Target, the enzyme 2-amino-4-hydroxy-6-hydroxymethyldihydropteridine pyrophosphokinase from Pseudomonadota, possibly one domain of it: MSPPQSGYLLGIGSNINPVKNIGSIISLLLDHYPQLTLSRVLKIPPIGMNSQHDFLNVVVFIETNSSEADLKMICNAIEVQLGRDRNDPDRKHKDRPADLDILTKAQFPDDLDRPTNSITDEYFLYPLLEEIAAFLSGNSFSLTQTGVEITSDSLTFGQTATTINRDTGSSNKRII

Binder, a nanobody, as it stands at the start: EVQLVESGGGLVQAGGSLRLSCVASGITFSLQIAAWYRQPPGNERDWVATISPRTAEYADSVKGRFTVSRDNAKNTLYLQMNSLEPEDTATYYCWDMDAAIWGQGTLVTVSS

Here is the predicted structure of the unmutated complex.
Amino acid sequence: MSPPQSGYLLGIGSNINPVKNIGSIISLLLDHYPQLTLSRVLKIPPIGMNSQHDFLNVVVFIETNSSEADLKMICNAIEVQLGRDRNDPDRKHKDRPADLDILTKAQFPDDLDRPTNSITDEYFLYPLLEEIAAFLSGNSFSLTQTGVEITSDSLTFGQTATTINRDTGSSNKRII
Amino acid sequence: EVQLVESGGGLVQAGGSLRLSCVASGITFSLQIAAWYRQPPGNERDWVATISPRTAEYADSVKGRFTVSRDNAKNTLYLQMNSLEPEDTATYYCWDMDAAIWGQGTLVTVSS
């Protein structure tokens, strides 16, 4: 087992062209961070909003020494690039092409047993948080729903938890 | 075969109560997340309530009137609906996150 990994857990969602937009979000994050660990991608009916479009949701761990403020700037820039609505208050109840939320700073395996409700109130992320914590700690995890396959560039992910590395000096990305 | 079967719907007068049940067969109900949704006649499906291992959440329109609960021994999800209003008229569906499946629905009609 490798040394402890410190970084941030992100909740990522989309209900507009979500297969394409989740793929785009991951590719854009890899432009800034050379390694991402991902949960599977789950399809979840809308909760607490006026929408008829199901979400795709994924949890991402980014191992980094970057500040939360720097990460937040990058997350906001990705949301803008993928077509976030302007700051219209009525539009917050509308569909979203990209929704990136920094959930918490975390360290693995130390945070393996951290209660998910201490990380977020978004309970639809709880299975994904448990999966990524188990994956990062070398533990088993099971969930009956198979993840949604996402293909973007040469990158394929979403069916299971995985670690993705940016290939230095090329546009190709690898799954470990 | 994995199924969720809702029951307990019917005709009830405004101000009345109903208890809906959702029984899973072919699986044990998810240990993590299950939910109730409803579809009013001629309208889209709306979220009603979600239960997770440690908490329950409710749509604003049903807070204080509806309670979601689970009985693991009976493999059953419940929705207790009190102080029913005509606006609660809908087909009610349960959903299980782990299996990603829906039930067939049970109709609730609230007369004024």
């Amino acid at each position: 087992m490798s040394p402890p990994q410190s970084g941030y857990l992100l909740g990522i969602g989309s209900n507009i062209n979500p297969v394409k937009n989740i793929g785009s979000i991951i590719s854009l994050l890899l432009d800034h961070y050379p390694q991402l660990t991902l949960s599977r991608v789950l399809k979840i009916p809308p909760i607490g909003m006026n929408s008829q479009h199901d979400f795709l949701n994924v949890v991402v761990f980014i191992e980094t020494n970057s500040s939360e403020a720097d990460l937040k700037m990058i997350c906001n820039a990705i949301e803008v690039q993928l077509g976030r609505d302007r700051n219209d208050p009525d539009r917050k109840h509308k569909d979203r092409p990209a929704d990136l939320d920094i959930l918490t700073k975390a360290q693995f395996p130390d945070d393996l047993d951290r209660p998910t409700n201490s990380i977020t109130d978004e309970y639809f992320l709880y299975p994904l948080l448990e999966e990524i914590a188990a994956f990062l700690s070398g533990n088993s995890f099971s969930l009956t729903q198979t993840g949604v396959e996402i293909t973007s560039d040469s990158l394929t992910f979403g069916q299971t938890a995985t670690t993705i590395n940016r290939d230095t000096g090329s546009s190709n990305k690898r799954i470990i | 075969e994995v199924q969720l079967v809702e029951s307990g719907g019917g005709l009830v007068q405004a101000g009345g109560s109903l208890r809906l049940s959702c029984v899973a067969s072919g699986i044990t109900f998810s240990l993590q997340i299950a939910a109730w949704y409803r579809q009013p006649p001629g309208n889209e499906r709306d979220w009603v309530a979600t239960i997770s291992p440690r908490t329950a959440e409710y749509a604003d329109s049903v807070k204080g009137r509806f309670t979601v609960s689970r009985d693991n021994a009976k493999n059953t999800l419940y929705l207790q609906m009190n102080s029913l209003e005509p606006e609660d008229t809908a087909t009610y569906y349960c959903w299980d996150m782990d299996a990603a499946i829906w039930g067939q629905g049970t109709l609730v009609t609230v007369s004024s």

Which part of the target does this nanobody face? The target, an enzyme of folate synthesis, offers a mostly nonpolar patch. Strand residue I44 runs into a loop with P45, P46, I47, G48 and, further on, Q52. Beside it lies a helix region with Y123, F124 and P127, and a second loop supplies L143, T144 and Q145.

The binder meets this patch with its three variable loops, CDR1 to CDR3, and part of its framework. I33 in CDR1 and T50 and E57 in CDR2 face target Y123. W95, M97, D98 and A100 in CDR3 cover the strand, the helix region and the second loop. Framework residues Y37, E44, W47 and W102 hold the stretch from P45 to Q52. Numbers simply count along each chain, so they differ from the usual antibody numbering.

All structures and all verdicts on binding here come from computation, and no experiment has tested them. Each candidate is compared with the template, meaning the best design so far.

## D98Y

What if the acidic residue in the middle of CDR3 becomes a large aromatic one? In the template, D98 touches target L143 and T144, and hydrogen-bonds to T144 and, through its backbone, to Q145.

Prediction: the modelled interaction gets stronger, and Y98 joins the template. The new side chain lies against target P127, E130 and L143 and hydrogen-bonds to E130. The bonds to T144 and Q145 go, including one from M97's backbone. Probably the broad ring suits P127 and L143, while its hydroxyl satisfies E130.

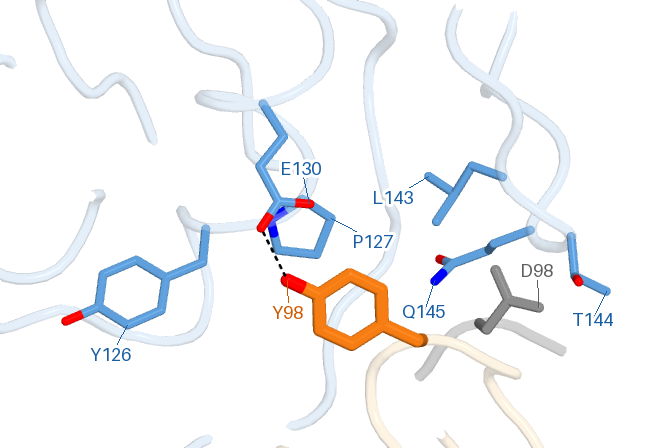
D98Y in close-up, with the old side chain gray, the new one orange and target residues including P127, E130 and L143 blue. Dashes in these pictures mark polar contacts in a single prediction; the text goes by what most predictions agree on, which may be fewer bonds.

## I33M

Can a flexible side chain replace a branched one in CDR1? I33 now rests against two target tyrosines, Y123 and Y126.

Prediction: this candidate scores below the template, so I33 stays. M33 keeps Y123 but loses Y126, and that smaller nonpolar contact may be part of the cost.

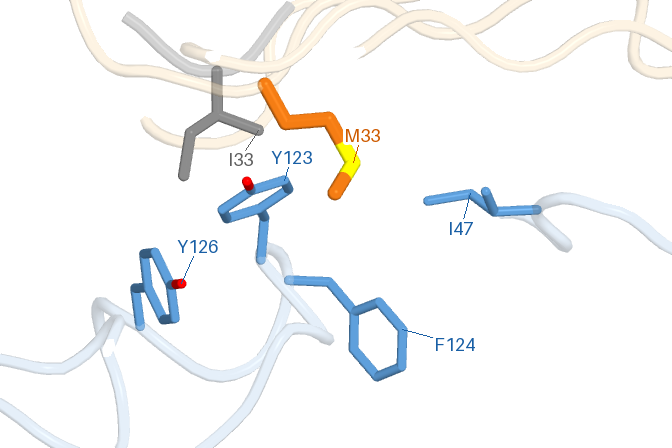
I33M in close-up, with target Y123 and Y126 among the residues drawn.

## M97L

Next door to Y98, does it matter which nonpolar side chain sits at 97? M97 touches target I44, F124 and P127.

Prediction: the swap scores above the template, and L97 is carried forward. L97 keeps F124 and P127, while I44 is now covered by the binder's W95. The patch stays nonpolar throughout, so the contacts alone do not really explain the gain.

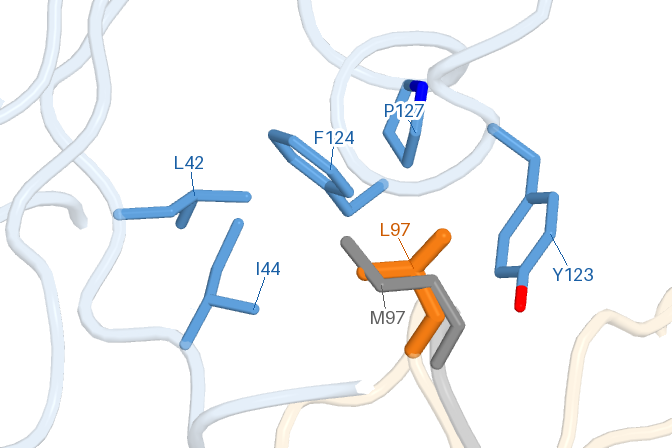
M97L in close-up, with target I44, F124 and P127 among the residues drawn.

## A100G

What does CDR3 lose, or gain, when A100 gives up its only side-chain carbon? That small methyl group sits against target Q145.

Prediction: the modelled interaction gets stronger, and G100 enters the template. G100 itself has only a faint contact with Q145, but the backbone of L97 now hydrogen-bonds to that same residue. Glycine's greater backbone freedom may let the loop settle into this bond.

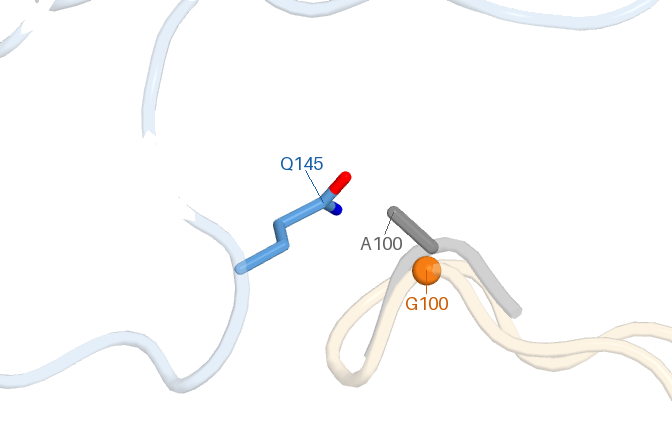
A100G in close-up, with target Q145 drawn.

## T55K

Would a long, positively charged side chain help at the edge of CDR2? T55 has no steady contact with the target.

Prediction: the candidate comes out level with the template, which is kept. K55 only grazes target Y123, and neighboring R54 now touches N117. Such light contacts at the rim plausibly count for little.

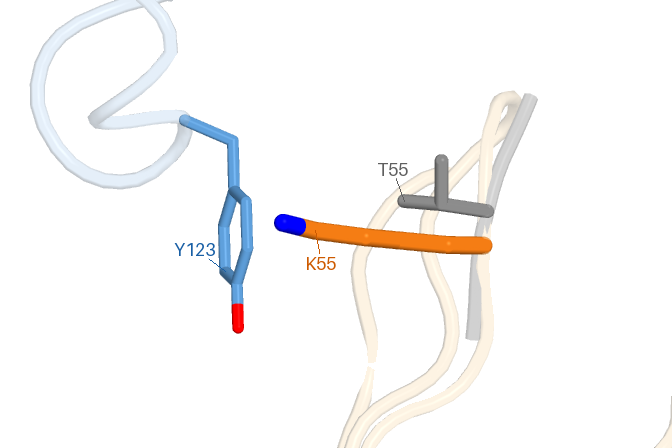
T55K in close-up, with target Y123 drawn.

## I33T with E57Y

Two swaps arrive together here: what do they do to the surroundings of Y123? I33 touches target Y123 and Y126, and E57 touches Y123.

Prediction: the pair scores below the template, and neither swap is kept. T33 and Y57 both still reach Y123, but Y126 is lost. New contacts appear elsewhere, from R54 to N117, from A99 to T144 and from the backbone of Y98 to Q145, without rescuing the candidate. The smaller, more polar T33 may fit the tyrosines poorly, though the pair cannot show which swap does the harm.

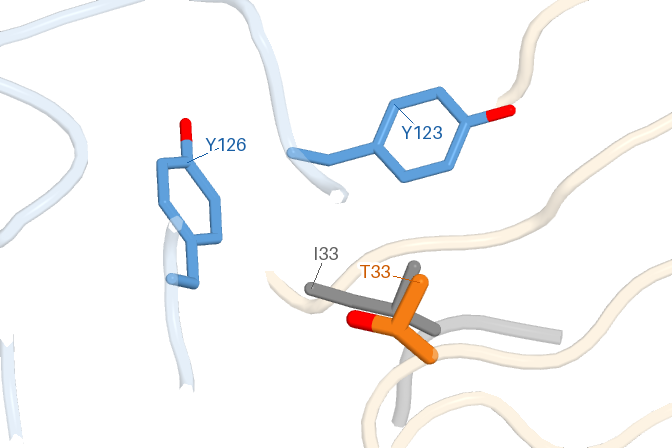
I33T in close-up, with target Y123 and Y126 drawn.

## R54K

Does it matter which positive charge CDR2 carries at 54? R54 makes only a glancing contact with target N117.

Prediction: no real change in the modelled interaction, so R54 stays. K54 grazes N117 just as lightly. Exchanging one positive side chain for another, where so little is touched, would be expected to change little.

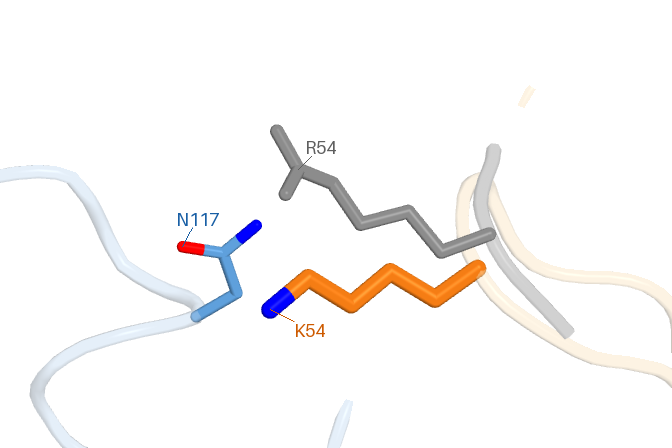
R54K in close-up, with target N117 drawn.

## W95G with L97I

How much rests on the nonpolar core of CDR3? W95 covers target I44 and P45. L97 touches F124 and P127, and its backbone bonds to Q145.

Prediction: the candidate scores far below the template, and both swaps are dropped. The model no longer places the binder reliably, so no new contacts can be read. Removing the large tryptophan side chain could well cost much nonpolar contact, but L97I came with it, and the blame cannot be divided here.

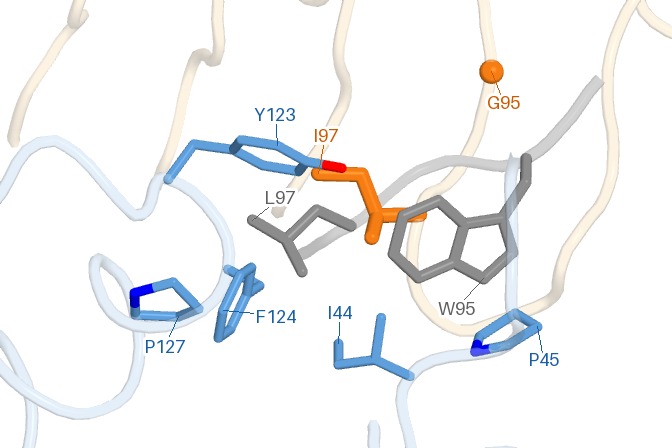
W95G and L97I in close-up, with target I44, P45, F124 and P127 among the residues drawn.

## I33F

What if position 33 turns aromatic, facing two aromatic neighbors? I33 touches target Y123 and Y126.

Prediction: the candidate and the template are about equal, and I33 remains. F33 holds both tyrosines. A nonpolar ring is a natural partner for them, which may be why nothing is lost.

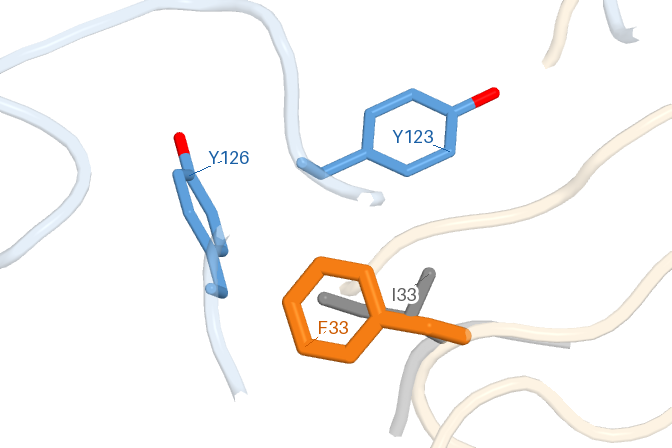
I33F in close-up, with target Y123 and Y126 drawn.

## E57R with Y98S

Now a charge reversal in CDR2 is joined by a much smaller residue in CDR3. What is at stake? E57 touches target Y123, and Y98 covers P127, E130 and L143 and hydrogen-bonds to E130.

Prediction: the modelled interaction gets much weaker, and the template stands. R57 still reaches Y123. S98 keeps none of the old side-chain contacts and offers only a backbone bond to Q145. Losing the tyrosine ring is a likely reason, although E57R may contribute.

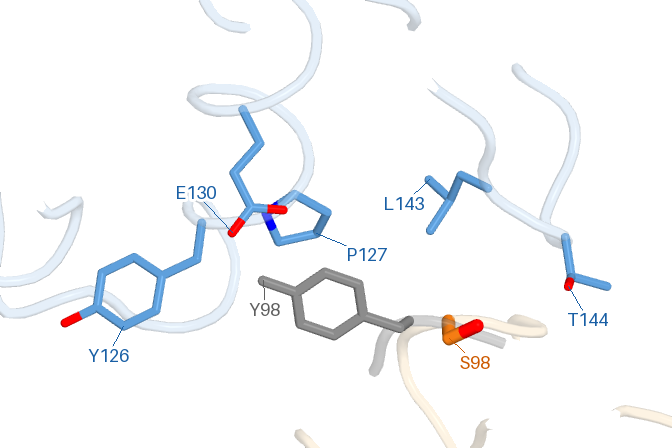
Y98S in close-up, with target P127, E130 and L143 among the residues drawn.

## L97I

Leucine and isoleucine have the same atoms, differently branched. Can one stand in for the other? L97 touches target F124 and P127, with its backbone bonded to Q145.

Prediction: this single swap scores far below the template, and L97 stays. Yet I97 shows the same contacts and the same backbone bond, and R54 even gains N117. The contacts do not explain the drop; the different branching may simply fit less well.

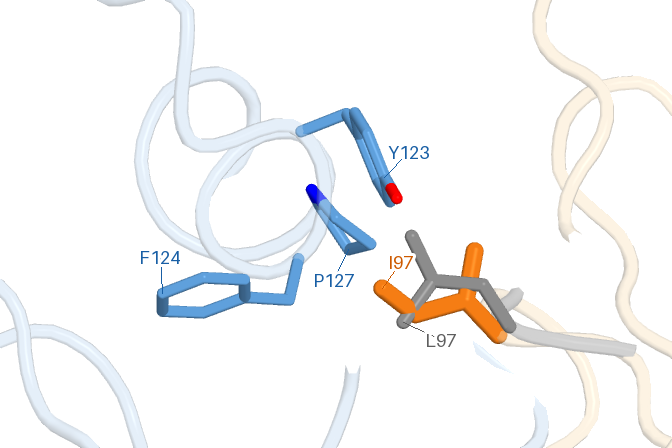
L97I in close-up, with target Y123, F124 and P127 drawn.

## S30G with S52A

Two serines, one in CDR1 and one in CDR2, shed their hydroxyl groups. Is anything lost? Neither S30 nor S52 has a steady contact with the target.

Prediction: the pair scores above the template, and both G30 and A52 are carried forward. A52 now touches target Y123, as does T55, while G30 still touches nothing. A small nonpolar residue beside the tyrosine may help, but the two swaps were not tried apart.

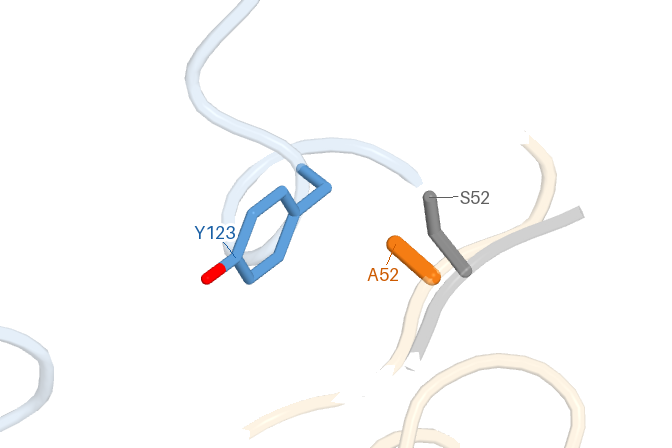
S52A in close-up, with target Y123 drawn.

## T28I with Q32K

Could CDR1 do more if it gained a nonpolar residue and a positive charge? T28 and Q32 have no steady contact with the target.

Prediction: the candidate ends up level with the template, and neither swap is kept. I28 touches target T144, K32 forms a salt bridge with E130, and F29 reaches F141 and L143. These additions look useful, and the contacts do not say why they bring no gain.

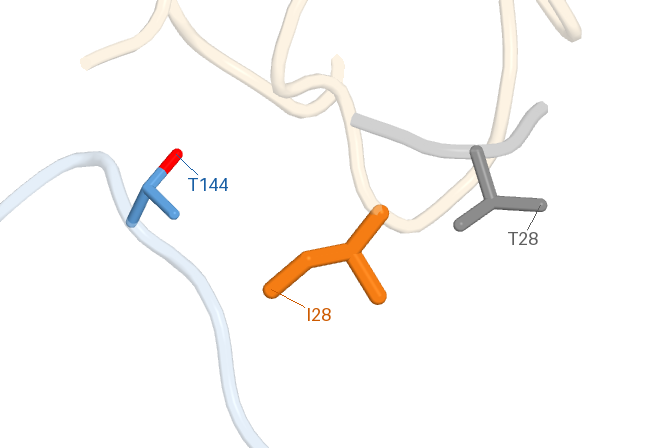
T28I in close-up, with target T144 drawn and the old binder laid onto the new pose.

## G100M

What happens when a long side chain fills the place of glycine? G100 only brushes target Q145.

Prediction: the modelled interaction gets weaker, so G100 stays. M100 gains target L42 and Q145. In exchange, L97 loses I44 and its backbone bond to Q145, and T55 loses Y123. The added bulk probably disturbs the loop more than its own contacts repay.

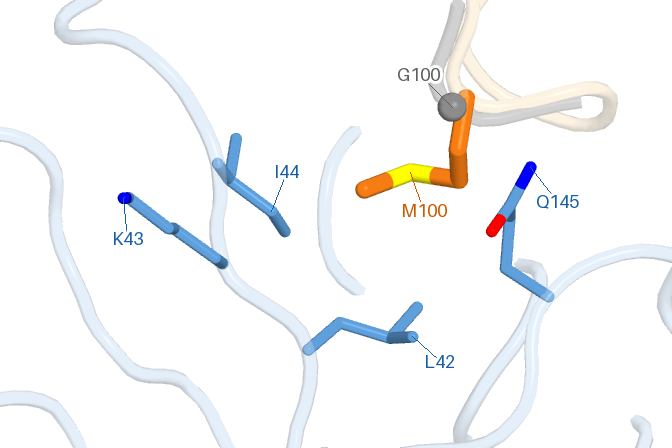
G100M in close-up, with target L42, K43, I44 and Q145 drawn.

## E57K

Tried alone, does a reversed charge at 57 hold its place? In the current template, E57 both touches and hydrogen-bonds to target Y123.

Prediction: the candidate scores below the template, and E57 is retained. K57 leaves Y123 and makes only slight contact with D121. Opposite charges attract, but so light a touch probably does not replace the lost tyrosine contact.

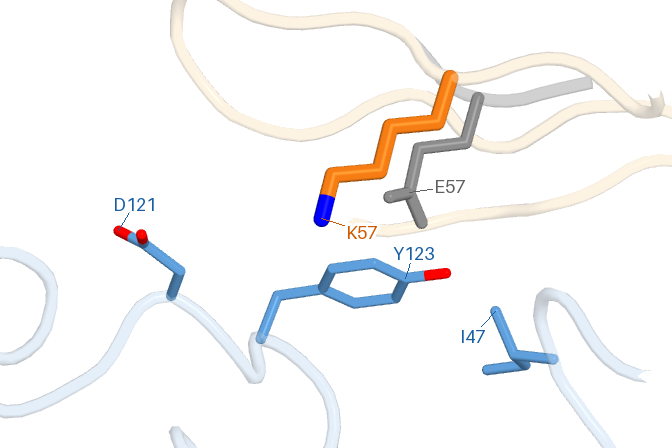
E57K in close-up, with target I47, D121 and Y123 drawn.

## A52M with Y98W

Is bigger better at two positions at once? A52 touches target Y123, while Y98 covers P127, E130 and L143 and hydrogen-bonds to E130.

Prediction: the pair scores below the template, and both swaps are left out. M52 keeps Y123, and W98 adds F141 and a backbone bond to Q145, but the bond to E130 is gone. T50 gains a bond to Y123, while T55 and E57 lose that residue and L97 loses I44. Tryptophan lacks tyrosine's hydroxyl, which may matter beside E130, though M52 could be equally to blame.

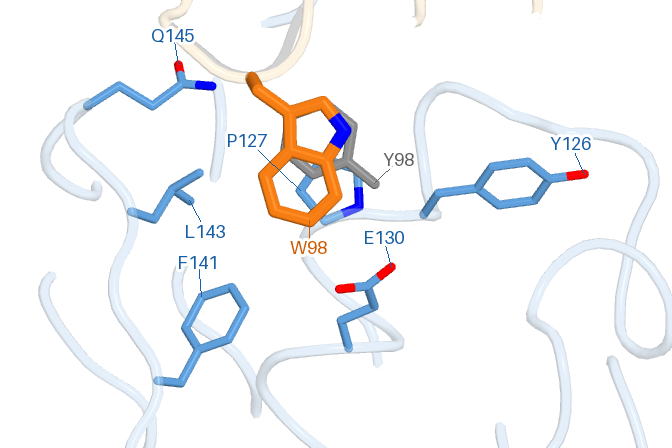
Y98W in close-up, with target P127, E130, F141 and L143 among the residues drawn.

## G100A

Does alanine suit position 100 now that CDR1 and CDR2 have changed? G100 still has only a faint contact with target Q145.

Prediction: the modelled interaction gets weaker, and G100 stays. A100 sits more firmly against Q145, but L97 loses its backbone bond there. That is the A100G result in reverse, and it again suggests that the bond is worth more than the methyl contact.

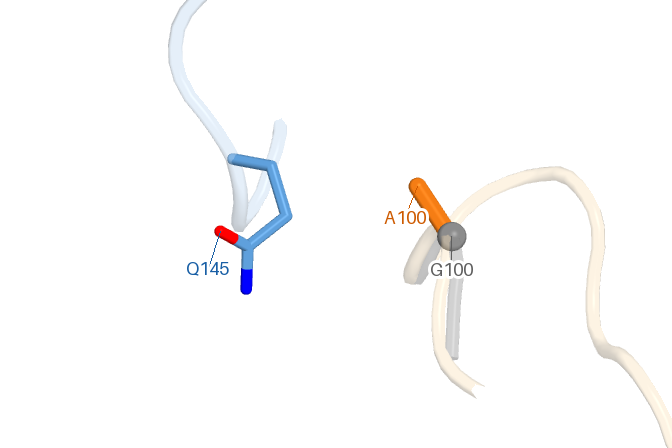
G100A in close-up, with target Q145 drawn.

## I33L

Would leucine, so well placed at 97, also serve at 33? I33 touches target Y123 and Y126.

Prediction: the candidate scores below the template, and I33 is kept. L33 still touches both tyrosines, so the contacts do not account for the loss. A difference in shape is possible, but unproven.

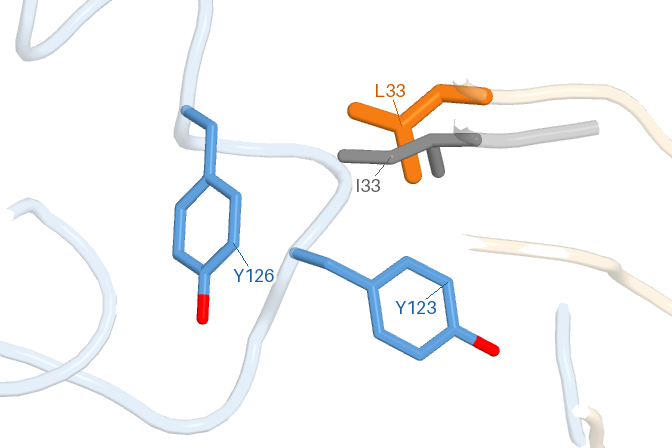
I33L in close-up, with target Y123 and Y126 drawn.

## The design that remains

The overall best is therefore the template carrying D98Y, M97L, A100G, S30G and S52A, and its modelled interaction is far stronger than that of the starting design.

Final binder: EVQLVESGGGLVQAGGSLRLSCVASGITFGLQIAAWYRQPPGNERDWVATIAPRTAEYADSVKGRFTVSRDNAKNTLYLQMNSLEPEDTATYYCWDLYAGIWGQGTLVTVSS

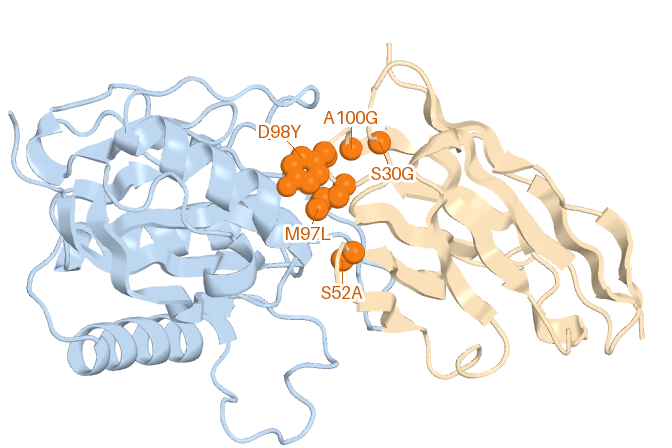
The whole final complex, with the target pale blue, the binder pale orange and the side chains that differ from the start shown as orange spheres.

## What this target wants from a binder

The predictions favor a nonpolar CDR3 with one well-placed polar group. At 98, tyrosine does best, covering target P127 and L143 while bonding to E130. Aspartate scores below it, as do serine and tryptophan, though those two were tried only alongside other swaps. At 97, leucine is favored over methionine and strongly over isoleucine, even where the contacts look identical. At 100, glycine is the choice: both alanine and methionine cost L97 its backbone bond to Q145. W95 covers I44 and P45 and is worth keeping, although its own value was never isolated.

Around target Y123 and Y126, position 33 wants isoleucine or phenylalanine. Methionine and leucine score lower, and so does threonine, which was tested only with E57Y. At 57, glutamate is preferred to lysine, and the paired tests with tyrosine and arginine also fell short. Small residues at 30 and 52 are favored as a pair.

The framework contacts from Y37, E44, D46, W47 and W102 to the stretch from P45 to Q52 were never varied, so keeping them is the cautious course. At the rim, changes at 54 and 55, or at 28 and 32 together, bring no predicted gain. What the predictions advise against is bulk at 100, a positive charge at 57, the loss of the aromatic ring at 98, and the assumption that more contacts always mean a better binder.